# Side-chain changes in a nanobody against a bacterial nucleic acid-binding protein

The target was a bacterial nucleic acid-binding protein, or possibly one domain of it: MPTVSNTSPILNLAIVDQLALLRQQFGQIQIPPAVLDELKIDEERPGSHSIQTAITAGWIQVQPVSNQFLVQLLRQTLDGGEAEAISLALELQAEWILLDERDGRKAAKSLDLQVTGVLGVLLRAKESGDLPSLQPVLEELTQNAGFRIAPELLARVLQA

The starting binder was a nanobody: ELQLVESGGGLVQAGGSLTVSCAASGFLFIVQAQGWSRQAPGKERELVAGILRDGTPKYADTVKGRFTISRDNAKNTLYLQMNSLKPEDTAMYYCARHVLLLRRNTTREYWGQGTQVTVSG

Computed backbone of the complex, before any changes:
């Protein structure tokens, strides 16, 4: 079952040492070349080592995007990683695409793609027992990764 | 087989208007995105405008406010209304479709043969 990810979910989960949740929930993750470039794994950044390891181990795979008209169209309003990820998800008939930003999520939903993101991954992990508590991970995301969560969404997520 | 045929190109004076259209033939597909790209002599092909499956239009900055893209799903036809034309708009205009082919459950990208738009003045 193909799953495609944009940059943000991979980077944020890697920064908080939870990248393995993607393997646990989805098996393999496909990323387009623009997402690989945005991850900047050759630089000494928080999370780069775990991402490099995932790629070397083969469960994060780089997949080129063949159909460039849609990519060019989406790039009019989305960044290159999002545009390539959405186009790749359509090409692979992906079950899931991981996107965290509003405009990218809206575009993917308009193309009938199923969308989740960092919070969805963390919630599923808590419910399955793979993550004992959400609050320490969410605090680390906001402090170390700069991940922004609306206060009302944060309250709902912590009550689950 | 999906085929795309452009028409409506021609010679027009700067400041003028022109509509190009793209008729599609073929069956058993879902259009996920469609639109127009153009190629001027000595330049690479560039996006002009497109419509996503939900009808959302998108435009390149160079044509925003001057061009309007629309579709007629009943006629399986895509239109580009071009107003306030400039000599820089001179190009071969190609229509494109990104489709899901229902019989094979696979995606494909199709292009037309192009229609020439020439803006003088």
């Amino acid at each position: 079952m193909p799953t495609v990810s944009n940059t943000s979910p991979i980077l944020n989960l890697a920064i908080v040492d939870q990248l393995a949740l993607l393997r646990q929930q989805f098996g393999q993750i496909q990323i387009p070349p623009a997402v690989l470039d945005e991850l900047k794994i050759d630089e000494e950044r928080p999370g780069s080592h775990s991402i490099q390891t995932a790629i070397t181990a083969g469960w994060i795979q780089v997949q080129p995007v063949s159909n460039q008209f849609l990519v060019q169209l989406l790039r009019q309003t989305l960044d290159g990683g999002e545009a390539e990820a959405i186009s790749l998800a359509l090409e692979l008939q992906a079950e899931w695409i991981l996107l965290d930003e509003r405009d990218g999520r809206k575009a993917a939903k308009s193309l009938d793609l199923q969308v989740t993101g960092v919070l969805g991954v963390l919630l599923r992990a808590k419910e399955s027992g793979d993550l004992p508590s959400l609050q320490p991970v969410l605090e680390e995301l906001t402090q170390n990764a700069g991940f922004r969560i609306a206060p009302e969404l944060l309250a709902r997520v912590l009550q689950a | 087989e999906l085929q795309l045929v452009e028409s409506g190109g021609g010679l027009v004076q700067a400041g003028g208007s022109l509509t190009v259209s793209c008729a599609a033939s073929g069956f058993l597909f879902i259009v996920q995105a469609q639109g127009w790209s153009r190629q001027a002599p000595g330049k690479e092909r560039e996006l002009v405008a497109g419509i996503l499956r939900d009808g959302t239009p998108k435009y390149a900055d160079t044509v925003k406010g001057r061009f309007t893209i629309s579709r007629d799903n009943a006629k399986n036809t895509l239109y580009l209304q071009m107003n306030s034309l400039k000599p820089e708009d001179t190009a071969m205009y190609y229509c494109a479709r990104h489709v899901l082919l229902l019989r094979r459950n696979t995606t494909r990208e199709y292009w037309g043969q192009g229609t020439q738009v020439t803006v003088s003045g």

The structures were computed, so every binding effect here is a prediction rather than a measurement. Residues are numbered sequentially along each chain, not by an antibody scheme.

The nanobody sat on a mostly helical surface. Its framework residues L47 and W111 joined A96 and E109 of the CDR3 loop around target F69. CDR2 lay against target L73, L74, T77, S110 and D112, while CDR1 and CDR3 between them reached target L90, E91 and Q93. Each mutant was made from the best design so far, called the parent.

## 1. G50I

Binder G50, in CDR2, only grazed target L73. Where G50I was made, predicted affinity fell steeply, and the change was dropped. No reliable bound arrangement emerged. Glycine has no side chain, so a branched isoleucine may have needed room that was not there.

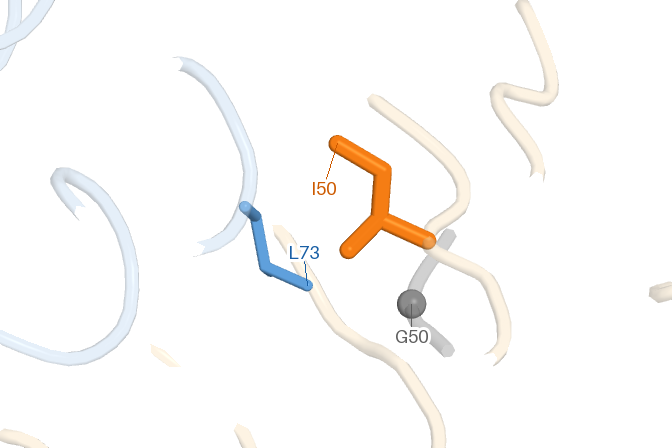
G50I beside target L73, with the old residue gray, the new one orange and the target's residues blue. Here and below, any dashes link polar atoms that lie close in one sampled model; the text follows the consensus of the predictions, so the two can differ.

## 2. A96F

Binder A96 rested its methyl group on target F69. By the model's reckoning, A96F was a far weaker binder than the parent. It had no convincing placement on the target, perhaps because a second aromatic ring crowded the space around target F69.

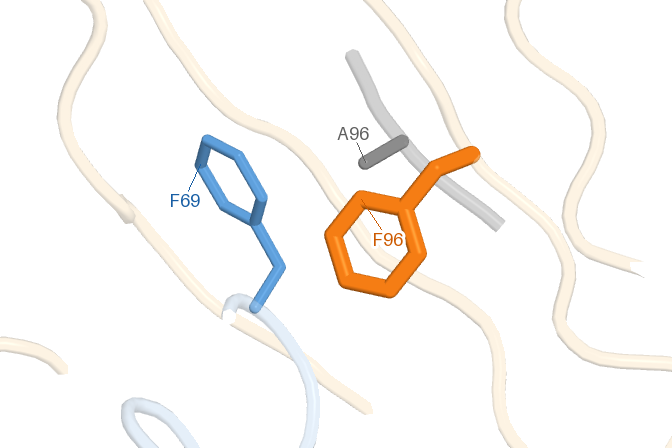
A96F beside target F69.

## 3. G50R and E109R

Binder G50 lay near target L73, while binder E109 touched target N67 and F69 and hydrogen-bonded to the backbone of target Q68 and F69. When it came to these two arginines, modeled binding got much worse. The complex could not be placed with confidence. Bulk at position 50 or charge reversal at 109 could each have been responsible.

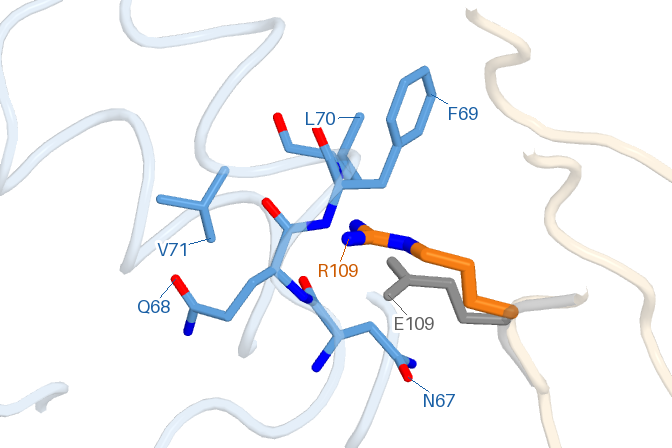
E109R laid onto the parent's pose, near target N67, Q68 and F69.

## 4. Q32Y and R53K

Binder Q32, in CDR1, leaned on target L90, and binder R53, in CDR2, formed a salt bridge with target D112. The computed verdict on the pair was strongly destabilizing for binding. With no trustworthy pose, contacts could not explain the result or assign it to either change. The starting design remained the parent.

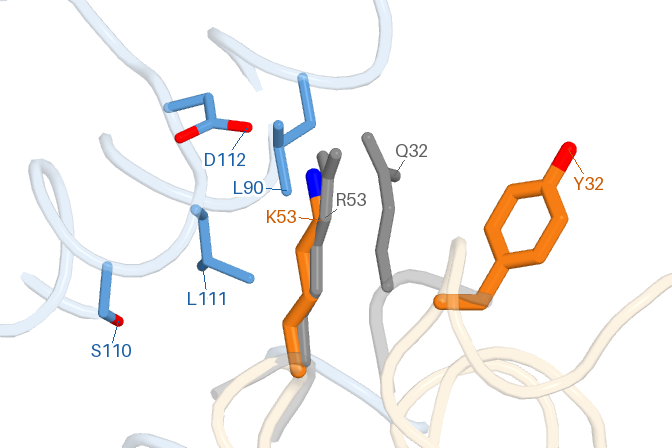
Q32Y and R53K laid onto the parent's pose, near target L90, S110, L111 and D112.

## 5. R53K and T107V

Binder R53 paired with target D112, and binder T107, in CDR3, lay against target E91. In this binder, R53K with T107V boosted predicted binding, and the mutant became the parent.

Lysine kept the salt bridge and valine kept the contact with target E91, although binder L52 left target L73 and binder H98 lost its hydrogen bond to target N67. Valine replaces threonine's hydroxyl with a methyl, which may have suited the nonpolar stem of the glutamate, but neither change was tested alone.

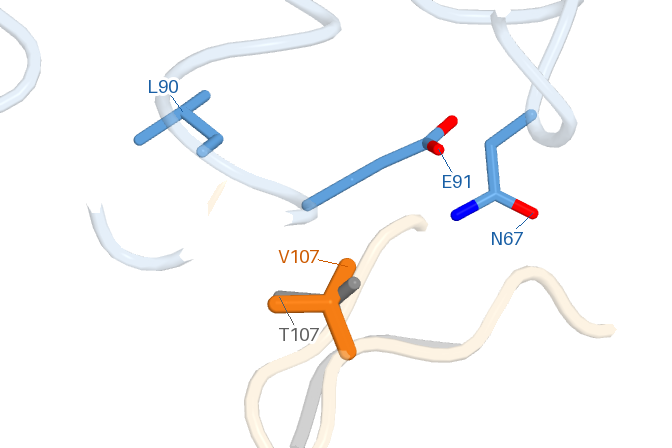
T107V among target N67, L90 and E91.

## 6. Q34M

Binder Q34, in CDR1, made only glancing contact with target F69. In the Q34M mutant, predicted recognition of the target was far poorer. No dependable complex emerged. The lost contact seemed too small to explain this, though the glutamine's amide may have supported the nanobody's own structure.

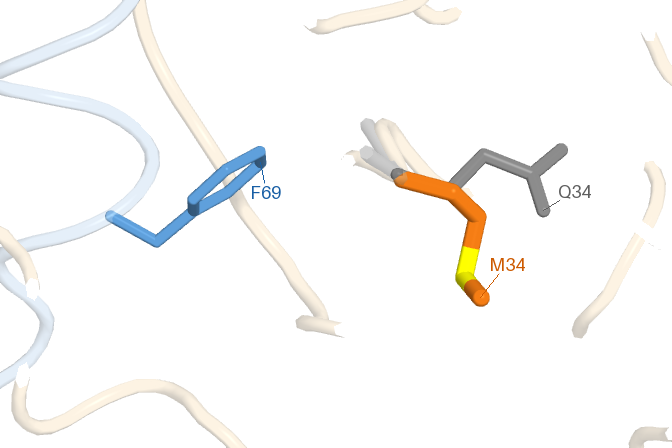
Q34M laid onto the parent's pose, near target F69.

## 7. Q32L and A96Y

Binder Q32 touched target L90, and binder A96 touched target F69. With both changes made, expected affinity dropped sharply. The binding position became uncertain, as with A96F. That parallel suggested a ring at 96 was too large, although the leucine may have contributed.

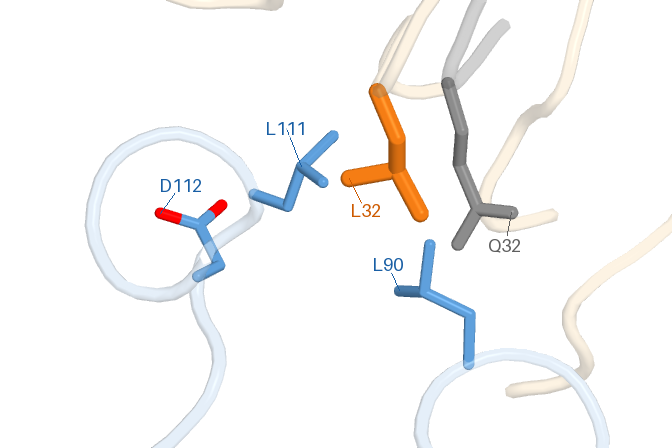
Q32L near target L90, L111 and D112.

## 8. L100Y and E109N

In CDR3, binder L100 brushed target Q93, while binder E109 held the backbone of target Q68 and F69. The model judged this mutant a weaker binder than the parent.

Y100 remained peripheral. N109 hydrogen-bonded to target N67 but gave up the backbone bonds and the contact with target F69, and binder V107 left target E91. Binder L52 and H98 regained their earlier contacts without offsetting this. A neutral amide was probably a poorer partner for backbone NH groups than a carboxylate.

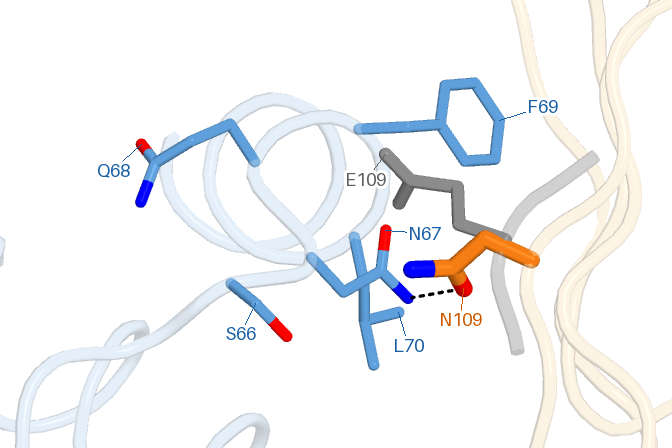
E109N beside target residues S66 through L70.

## 9. N105S

Binder N105, in CDR3, made a backbone hydrogen bond to target Q93. As for N105S, predicted binding stayed about where it was, and the parent was kept. Serine made the same bond, which plausibly depended little on the side chain.

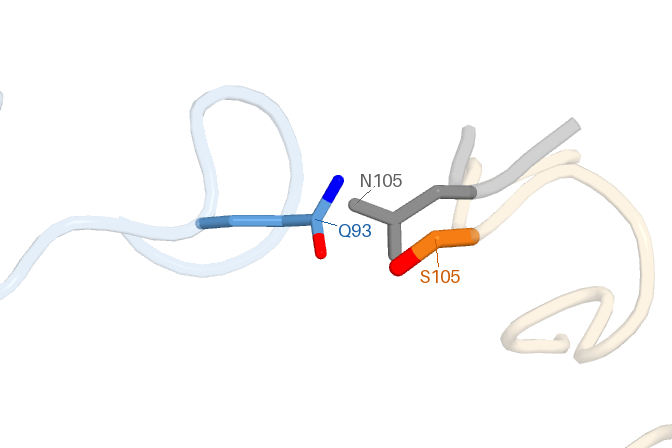
N105S beside target Q93.

## 10. T106V and R108K

Binder T106 and R108, both in CDR3, skimmed target Q93 and N67 respectively. The computed verdict was roughly neutral for binding, and neither change was carried forward. V106 had no lasting target contact and K108 still only skimmed target N67, suggesting that these side chains contributed little.

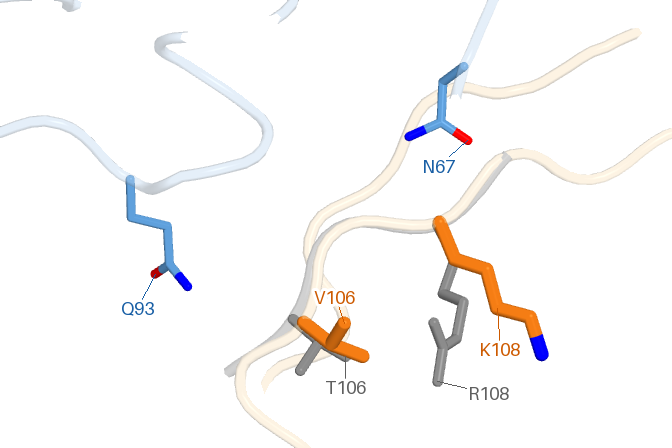
T106V and R108K near target N67 and Q93.

## 11. E109Y

Binder E109 combined packing against target N67 and F69 with hydrogen bonds to the target backbone. Here, E109Y reduced predicted binding. Tyrosine kept the packing but lost those bonds, and added contacts from binder H98 to target N67 and binder V107 to target Q93 did not compensate. This single change suggested that packing alone was not enough at 109.

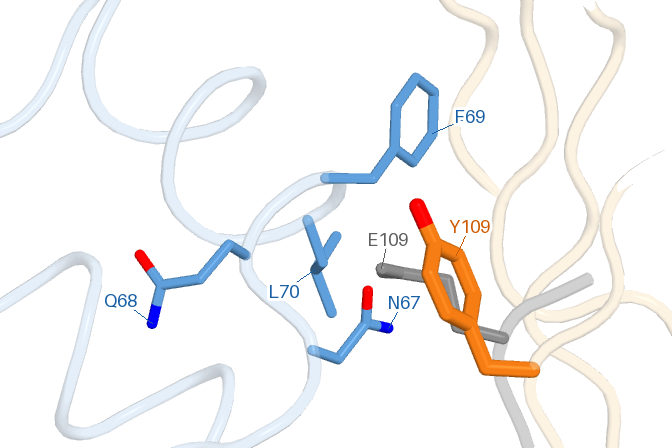
E109Y beside target N67, Q68, F69 and L70.

## 12. Q32I and G35F

In CDR1, binder Q32 rested on target L90, and binder G35 just reached target F69. In this mutant, modeled recognition was much poorer. No credible pose was found. Replacing glycine with a ring so near target F69 may have caused crowding, but the isoleucine's share was unknown.

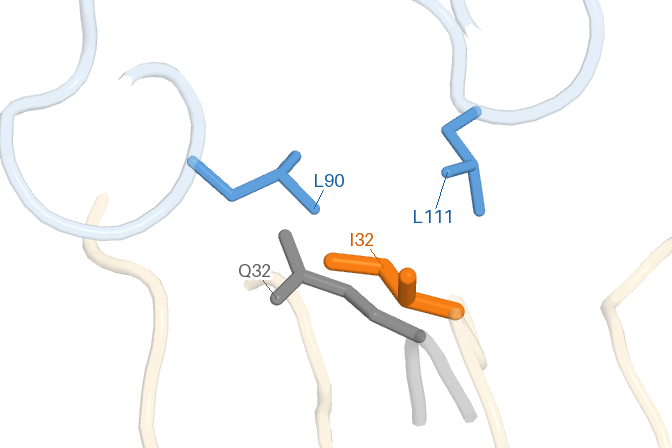
Q32I near target L90 and L111.

## 13. V107M

Binder V107 sat against target E91. Where V107M was made, predicted affinity declined. Methionine reached both target L90 and E91, while binder Q32 lost its hold on target L90. The longer, more flexible chain may simply have displaced a neighbor, so an added contact was not a net gain.

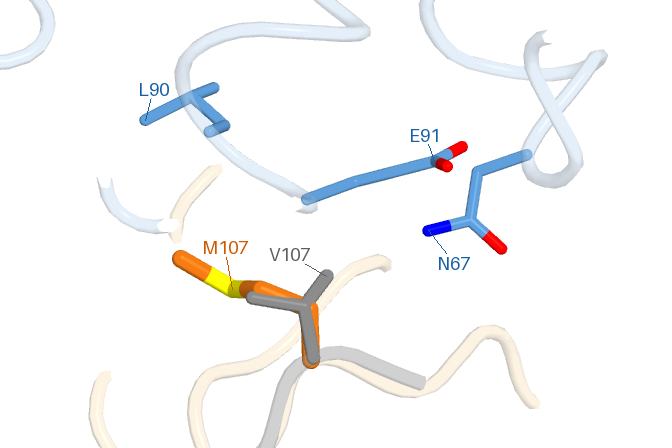
V107M among target N67, L90 and E91.

## 14. E109D

Binder E109 offered its carboxylate to the backbone of target Q68 and F69, at the start of a helix. By the model's reckoning, E109D was a stronger binder than the parent, which it replaced.

Aspartate kept those bonds, and binder D109 and V107 both gained backbone hydrogen bonds to target N67, although binder H98 withdrew from target N67 and L90. The first turn of a helix exposes NH groups that suit a negative charge. The shorter acid probably satisfied them while drawing CDR3 closer.

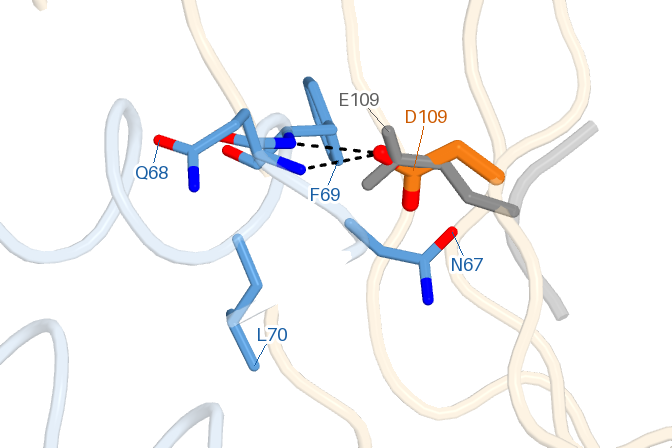
E109D beside target N67, Q68, F69 and L70.

## 15. T56R

Binder T56, in CDR2, lightly touched target S110. When it came to T56R, computed binding got far worse. The arginine lay close to target K106, making repulsion between positive charges a likely cause. Nearby, binder L52 traded target L111 for L73, and binder K53 lost packing against target D112.

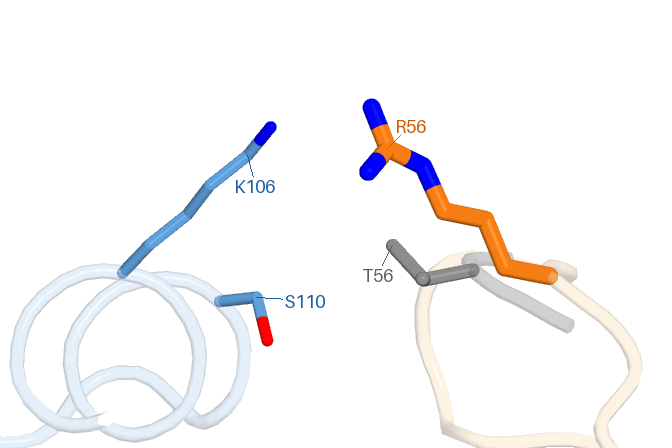
T56R near target K106 and S110.

## 16. Q32Y and L101D

Binder Q32 lay on target L90, whereas binder L101, in CDR3, had no persistent target contact. The predicted verdict was stabilizing for binding, and both changes entered the parent.

Y32 spanned target L90 and L111, and binder V107 also reached target L90, while binder L52 and K53 lost packing on target L111 and D112 respectively. D101 stayed off the target. A ring covering two leucines was a plausible benefit, but an indirect effect of the aspartate could not be excluded. Q32Y had fared very badly with R53K in mutant 4, so its effect apparently depended on the surrounding sequence.

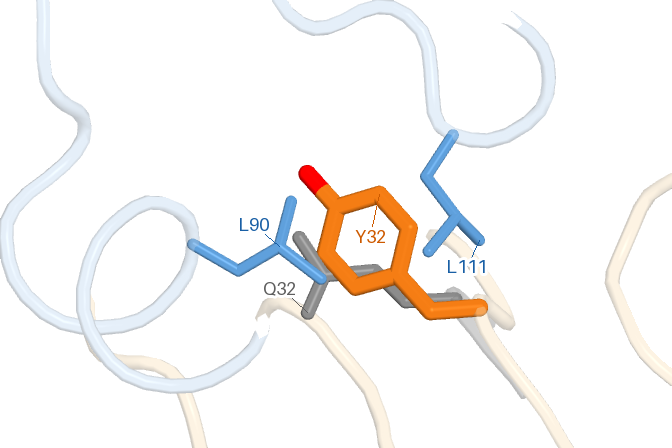
Q32Y beside target L90 and L111.

## 17. A96V and H98I

In CDR3, binder A96 touched target F69 and binder H98 touched target L70. Together, A96V and H98I reduced expected binding. Both contacts survived, and I98 also reached target F69, but binder V107 and D109 lost their backbone bonds to target N67. The branched side chains may have nudged the loop out of position.

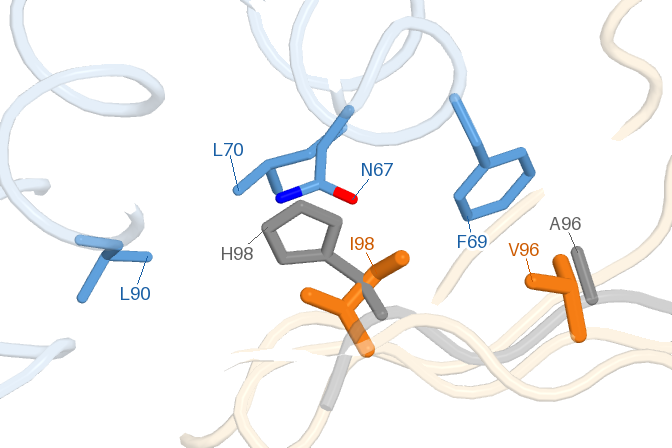
A96V and H98I among target N67, F69, L70 and L90.

## 18. L52W

Binder L52, in CDR2, nestled against target L74. In the L52W mutant, predicted recognition was far poorer, and the parent stood.

Tryptophan covered target L70, L73 and L74, and binder S37 and H98 gained contacts too. However, binder Y32 lost target L90 and L111, and binder K53 lost its salt bridge to target D112. The large ring probably shifted the nanobody, lifting that side of the interface.

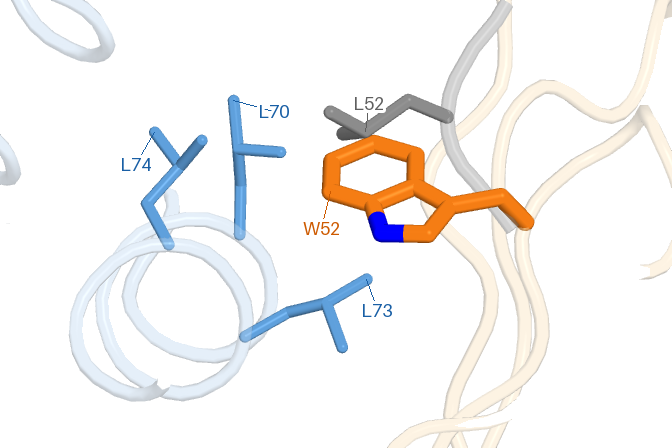
L52W beside target L70, L73 and L74.

## What this target wants from a binder

The best design was mutant 16, which carried Q32Y, R53K, L101D, T107V and E109D. Its interface was modeled with confidence, and it was predicted to bind far better than the start.

Its sequence was: ELQLVESGGGLVQAGGSLTVSCAASGFLFIVYAQGWSRQAPGKERELVAGILKDGTPKYADTVKGRFTISRDNAKNTLYLQMNSLKPEDTAMYYCARHVLDLRRNTVRDYWGQGTQVTVSG

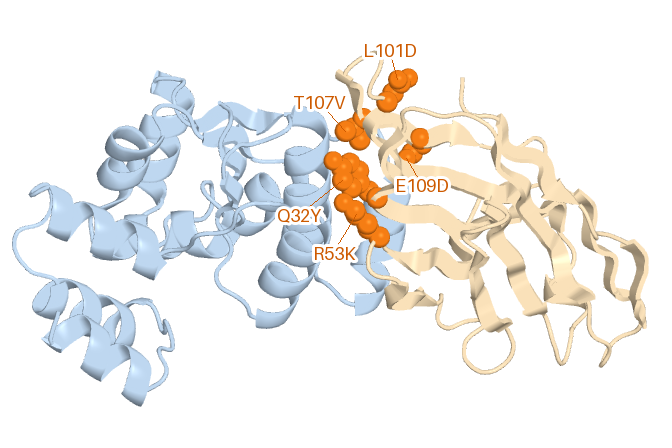
The whole final complex, with the target pale blue, the binder pale orange and side chains that differ from the start as orange spheres.

The predictions favored a close fit around target F69, supplied by binder L47, W111, a small A96 and D109. The clearest preference was for a short acid at 109, facing the backbone of target Q68 and F69. In CDR2, they favored leucine over tryptophan at 52, with binder K53 paired to target D112 and binder K58 bonded to target T77. Around target L90 they favored a compact valine at binder 107 and, in this sequence, tyrosine at 32, though both arrived with other changes. Binder positions 105, 106 and 108 tolerated modest substitutions.

The predictions argued against bulk at binder 50, 52, 96 and possibly 35, methionine at 34 or 107, loss of the acid at 109, and a positive charge at 56 near target K106. Extra packing tended not to help when it cost the hydrogen bonds around target N67 or the salt bridge to target D112.